# Reading a nanobody interface with an AlpA family regulator

The starting design is a nanobody (VHH) that lies across the helices and C-terminal tail of an AlpA family transcriptional regulator from Enterobacterales. All structures and binding outcomes here are computed, not measured. Numbering runs sequentially along each chain rather than following an antibody scheme.

Target: MRELRDDSLVDMKFMVEDAGFTPKFFYSQIKAGKLKPPTKIGRASRWEYCDYKSWKQSYTQSSRTVN

Starting design: EVQLLESGGGEVQPGGSLRLSCAASGFTVSSSVMSWYRQAPGKQREWVSVIFNAGSTFYAESVKGRFTISRDNAKNTLYLQMSSLRAEDTAVYYCAKVKGPDGYGNSLDNFYWGQGTLVTVKP

Modelled complex:
């Protein structure tokens, strides 16, 4: 079952598998202010699914026209 | 070496349908972020659709509801099913793969491109 709610939490492994980019890339997106930083739960980093989806939409928007 | 080969373009009447194909080699389509772009004469190349590794899809507002991006893992091929075609859809359509796993930006150099396939919607 892969139906996630907006308030579901996802981890780095999920985002890497879903989008096909590296952890280094996602951390660069956080540093650039494009992806919201994670919440720590114990030692684990977690993102809200809605914030990750917003990042995917912004990524596609940044590729809207190519020069 | 990454190669992308588009096909399926042609002339069509308004309201018609076409399916574009992009045969890929040198990488696995289902493990990559794949997209379609198009370029009308005298205009910049613009995004049409994207499919992410796990299968989520997004569309430009101008094509939403009329175009469908999909892939066939066995054939390592990306598709764009176009329906309800309009004159403003006339363009060369390009299959695109982000270079490397750290895709970034809106420069032509950030992507691998196919040669393009022309879609002409007759007035």
């Amino acid at each position: 079952m892969r139906e996630l709610r907006d308030d579901s939490l996802v981890d780095m492994k999920f985002m890497v598998e879903d989008a096909g980019f590296t952890p280094k890339f996602f951390y660069s997106q956080i540093k650039a202010g494009k992806l919201k930083p994670p919440t720590k739960i114990g030692r684990a980093s977690r993102w809200e699914y809605c914030d990750y989806k917003s990042w995917k939409q912004s990524y596609t928007q940044s590729s809207r026209t190519v020069n | 070496e990454v190669q992308l080969l588009e096909s399926g373009g042609g002339e069509v009447q308004p309201g018609g349908s076409l399916r574009l194909s992009c045969a890929a080699s040198g990488f696995t389509v289902s493990s990559s972020v794949m997209s379609w772009y198009r370029q009308a004469p005298g205009k910049q190349r613009e995004w049409v659709s994207v499919i992410f590794n796990a299968g989520s899809t997004f569309y430009a507002e101008s094509v939403k509801g009329r175009f469908t991006i999909s892939r066939d893992n066995a054939k390592n091929t990306l598709y764009l099913q176009m329906s309800s075609l309009r004159a403003e859809d006339t363009a060369v359509y390009y299959c695109a793969k982000v270079k490397g796993p750290d895709g970034y930006g809106n420069s032509l150099d950030n992507f691998y491109w196919g040669q393009g396939t022309l879609v002409t919607v007759k007035p």

In the binder's CDR2 loop, F52 rests against target A19, K56, Y59 and T60, while N53 and A54 form backbone hydrogen bonds with target D18. Framework residues Y37, Q44, R45, W47 and W113 hold the tail. CDR3 reaches both target T22 and the tail's tip.

Each mutant is built on, and compared with, the best design so far, called the template.

## G105L

Q: Might G105L be expected to bind more poorly?

A: Yes, poorer binding is expected, and the template stays. This CDR3 glycine only grazes target S62 and S63, and the mutant cannot be placed reliably. Leucine may restrict the loop's shape.

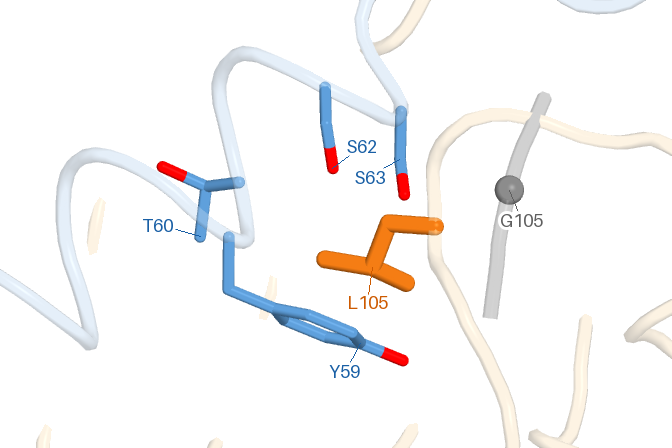
G105L laid onto the template's pose, with the old residue gray, the new one orange and target Y59, T60, S62 and S63 blue. Here and below, any dashes link polar atoms that lie close in one sampled model; the text follows the consensus of the predictions, so the two can differ.

## G103L

Q: Does G103L compromise recognition of the target?

A: Yes, predicted recognition suffers. G103 in CDR3 has no stable contact to lose, and the mutant's position is uncertain, so contacts offer no explanation.

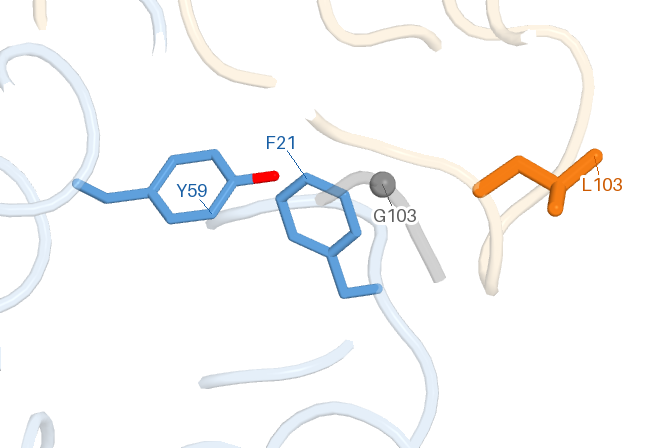
G103L beside target F21 and Y59.

## S56L and N106Q

Q: Is binding diminished with S56L and N106Q?

A: Yes, it is predicted to diminish. In the template, S56 hydrogen-bonds to target K56, and N106 pairs backbones with target N67. The mutant has no dependable pose. Leucine lacks serine's hydroxyl, but either change could be responsible.

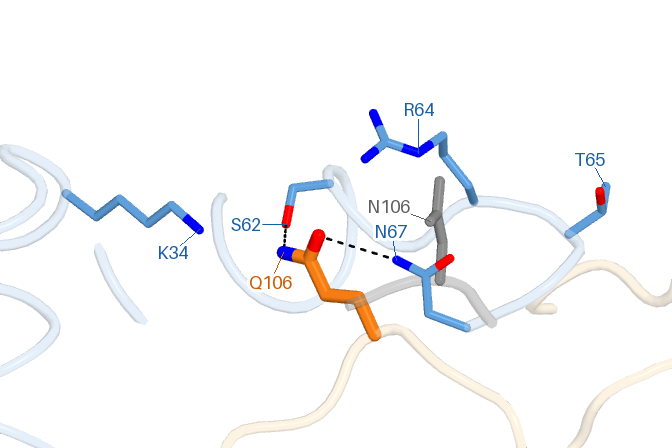
N106Q near target S62, R64, T65 and N67.

## S56P and G103M

Q: Does the S56P, G103M mutant bind less or more avidly than the template?

A: Less avidly, by prediction. No convincing complex emerges. Proline cannot reproduce serine's bond to target K56, and both changes restrict backbone freedom, so the cause is unresolved.

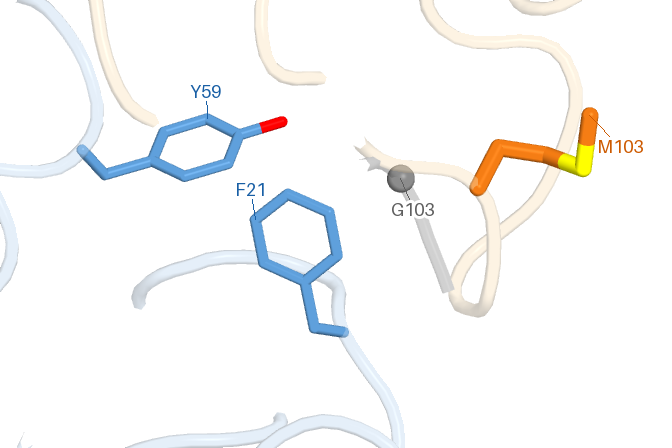
G103M beside target F21 and Y59.

## A54L

Q: Might A54L be expected to weaken binding?

A: No, far better binding is expected, and this becomes the template. Like alanine, leucine at this CDR2 position touches target D18 and bonds to it through the backbone, but it also reaches target F14. Covering that aromatic ring with a hydrophobic side chain plausibly explains the gain. Nearby contacts shift too, with binder V33 moving from target F21 to A19.

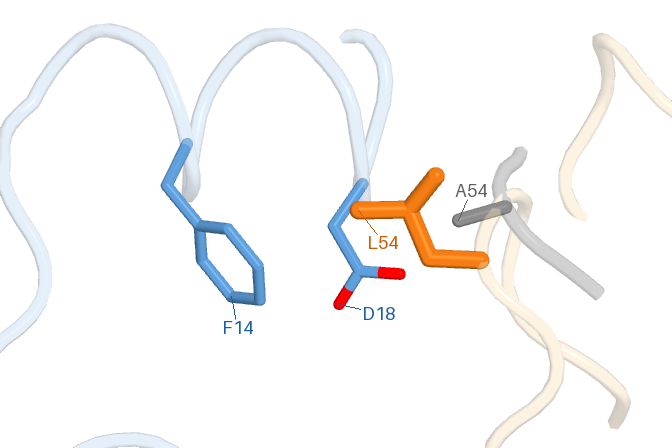
A54L with target F14 and D18.

## V33Q and G105R

Q: Do V33Q and G105R compromise recognition?

A: No, predicted recognition improves, and both are carried forward. In CDR1, valine leans on target A19, whereas glutamine's amide hydrogen-bonds to that residue's backbone. R105 gives up glycine's backbone bond to target S63 without finding a steady partner, and binder N106 loses its backbone bond to target N67. Q33 looks the likelier contributor, but neither change is tested alone.

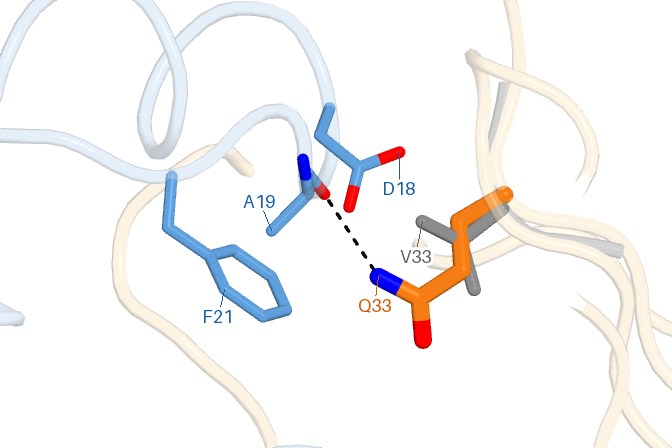
V33Q with target D18, A19 and F21.

## F58R

Q: Is binding diminished in the F58R mutant?

A: Yes, predicted binding falls sharply. The CDR2 phenylalanine lies against target K53, K56 and Q57, while the mutant finds no reliable placement. Arginine probably suffers both from lacking the ring and from bringing positive charge beside two lysines.

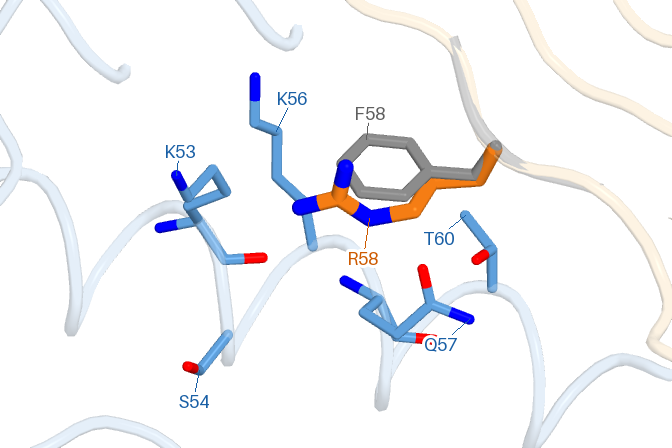
F58R laid onto the template's pose, near target K53, K56 and Q57.

## F52I and D102F

Q: With F52I and D102F, is binding less or more avid?

A: Far less avid in the model. F52 contacts target D18, A19, K56 and T60, whereas D102 only skims target F21, T22 and F25. The mutant's pose is unresolved. Losing the central ring is a plausible cause, though the changes are not separated here.

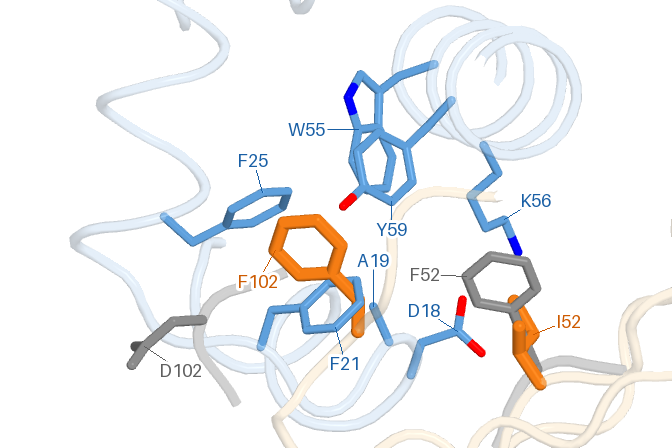
F52I and D102F laid onto the template's pose, near target D18, A19, F21, F25 and K56.

## P101N and N106W

Q: Might P101N with N106W be expected to bind more poorly?

A: No, similar binding is expected, and the template stays. N101 preserves proline's packing and backbone bond with target T22. W106 trades hydrogen bonds to target S62 and S63 for glancing contacts along the tail. Those bonds may be dispensable, or the changes may offset each other.

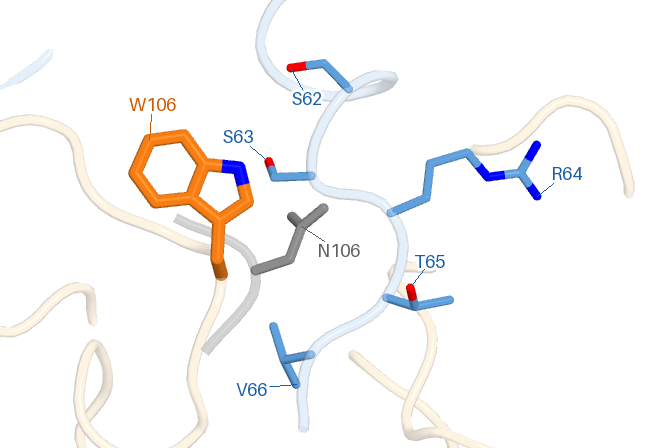
N106W along target residues S62 to V66.

## S107L

Q: Does S107L compromise recognition?

A: Yes, modelled recognition declines. Serine in CDR3 hardly meets target V66 and N67, while leucine settles against V66. However, binder W113 loses target V66 and binder L108 loses target N67, suggesting that the new contact displaces useful ones.

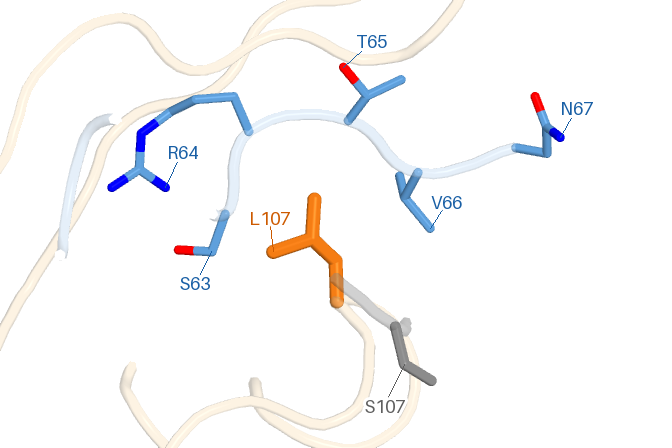
S107L along target residues S63 to N67.

## N53V and N106L

Q: Is binding diminished with N53V and N106L?

A: Yes, a large drop is predicted. V53 keeps the backbone pairing with target D18 but loses asparagine's bond to the backbone of target E17. L106 still touches target S63, without the bonds to S62 and S63. Both changes remove a polar amide, and their shares of the loss are unknown.

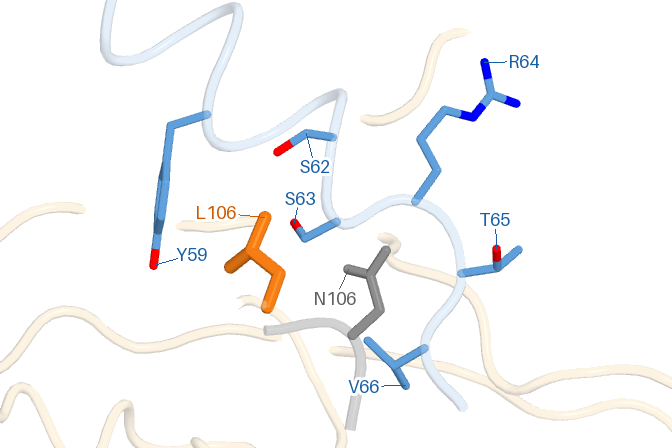
N106L near target S62, S63 and T65.

## D102F

Q: Does D102F alone bind less or more avidly than the template?

A: Less avidly, the model says. Aspartate brushes target F21, T22 and F25, and phenylalanine brushes only F21, perhaps leaving its ring exposed. The drop is smaller than when F52I accompanies it, which supports a role for binder F52.

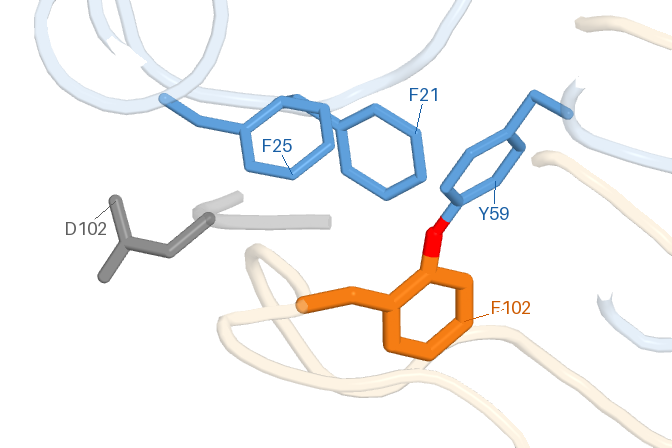
D102F with the old binder laid onto the new pose, near target F21, F25 and Y59.

## F58M and G103Y

Q: Might F58M with G103Y be expected to bind more poorly?

A: Yes, much poorer binding is expected. M58 retains target K56 and Q57 but loses K53. Y103 just reaches target Y59, where glycine also grazed F21 and F25. Losing a flat ring or a flexible glycine could outweigh the contacts gained elsewhere.

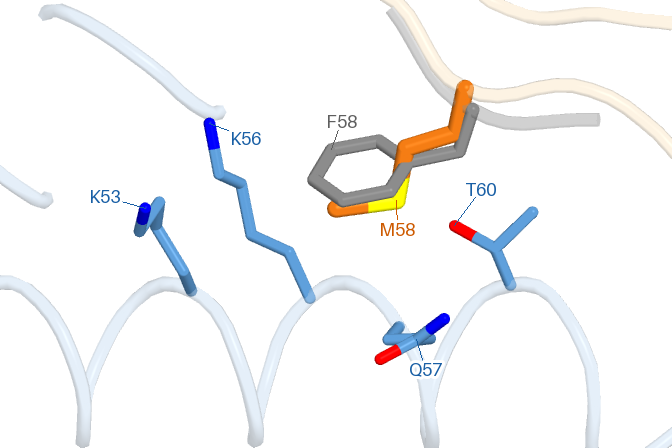
F58M with target K53, K56, Q57 and T60.

## N53P and S107E

Q: Do N53P and S107E compromise recognition?

A: Yes, severely, according to the prediction. No trustworthy pose results. Proline lacks both the side-chain amide and the backbone NH of N53, which may disrupt bonding to target E17 and D18. Added charge at binder position 107, previously in light contact with the tail, may also matter.

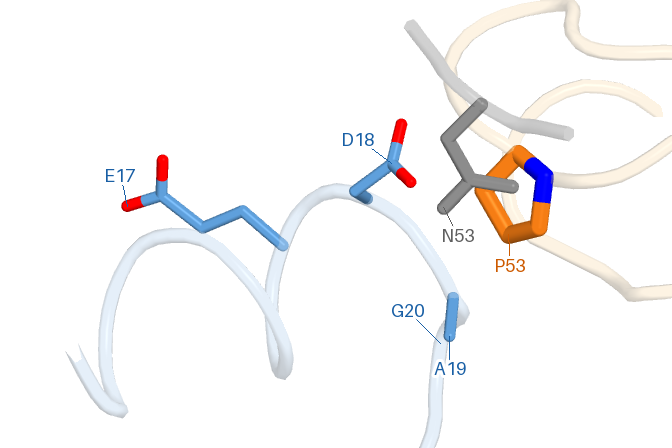
N53P beside target residues E17 to G20.

## S56R and N106D

Q: Is binding diminished with S56R and N106D?

A: Yes, computed binding is greatly diminished. S56 bonds to target K56, and N106 to target S62 and S63, but the mutant cannot be positioned with confidence. Repulsion between the new arginine and target K56 is one possible cause.

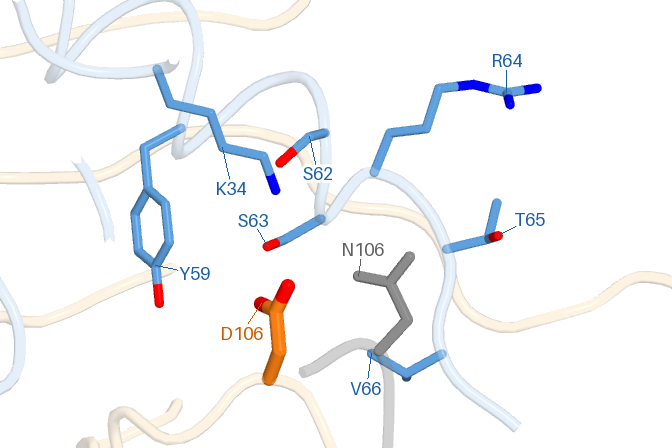
N106D laid onto the template's pose, near target S62, S63 and T65.

## V98S

Q: Does V98S bind less or more avidly than the template?

A: It is predicted to bind less avidly. Both residues only brush target F21, but binder P101 shifts onto F21, losing its packing and backbone bond with target T22. Binder N106 regains its bond to target N67, apparently without compensating. Valine may help hold CDR3 in shape.

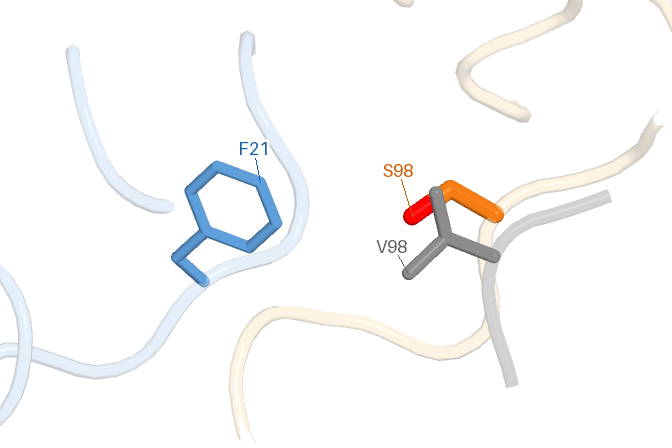
V98S beside target F21.

## P101K and S107I

Q: Might P101K with S107I be expected to weaken binding?

A: Yes, far weaker binding is expected. K101 loses the backbone bond to target T22. I107 turns toward target Y59 and S63, and binder W113 loses target V66, as it does with S107L. These losses may outweigh new contacts from binder D102, including a salt bridge to target K24.

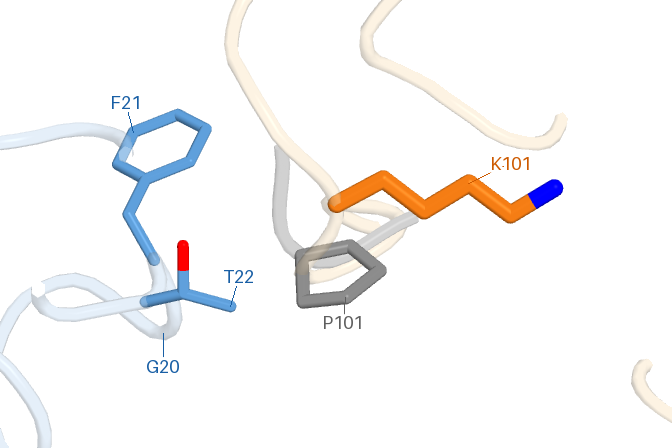
P101K with target G20, F21 and T22.

## P101R

Q: Does P101R compromise recognition?

A: No, predicted recognition improves, and the change is kept. Arginine preserves the packing and backbone bond with target T22 and adds a hydrogen bond to the backbone of target G20. Its long side chain seems to gain a partner without sacrificing one.

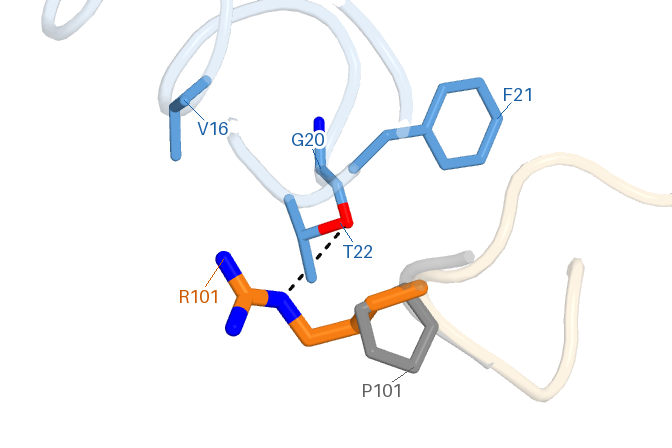
P101R with target V16, G20, F21 and T22.

## The design with V33Q, A54L, P101R and G105R

The best design overall carries these four changes and is predicted to bind far better than the start, with a confidently modelled interface. In this complex, binder R105 rests against target Y59 and S63.

Final design: EVQLLESGGGEVQPGGSLRLSCAASGFTVSSSQMSWYRQAPGKQREWVSVIFNLGSTFYAESVKGRFTISRDNAKNTLYLQMSSLRAEDTAVYYCAKVKGRDGYRNSLDNFYWGQGTLVTVKP

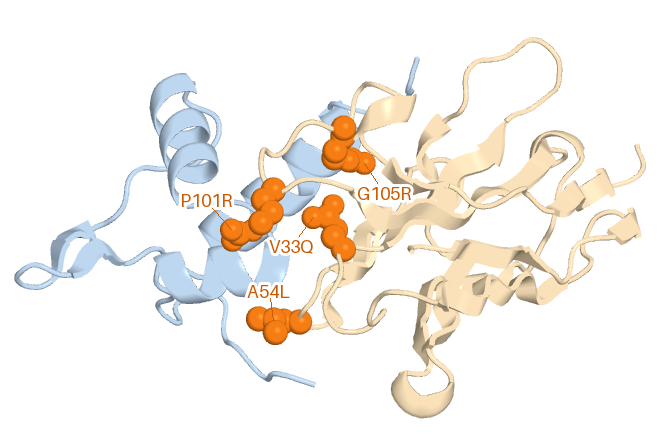
The final complex, with the target pale blue, the binder pale orange and the side chains that differ from the start as orange spheres.

## What this target wants

The predictions favor hydrophobic packing from CDR2: leucine at 54 to reach target F14, and aromatic rings at 52 and 58 against the helices. Small polar residues at 53 and 56 appear to suit the backbone of target E17 and the side chain of target K56, though that evidence comes from paired changes.

They also favor long hydrogen-bond donors that reach the target's backbone: arginine at 101 for target G20 and, less certainly, glutamine at 33 for target A19. The backbone bond to target T22 and the framework's hold on target V66 both look worth preserving.

The predictions argue against positive charge near target K53 and K56, bulky hydrophobic residues at binder positions 102, 103 and 107, and serine in place of binder V98. An added contact seems most useful when the existing anchors stay in place.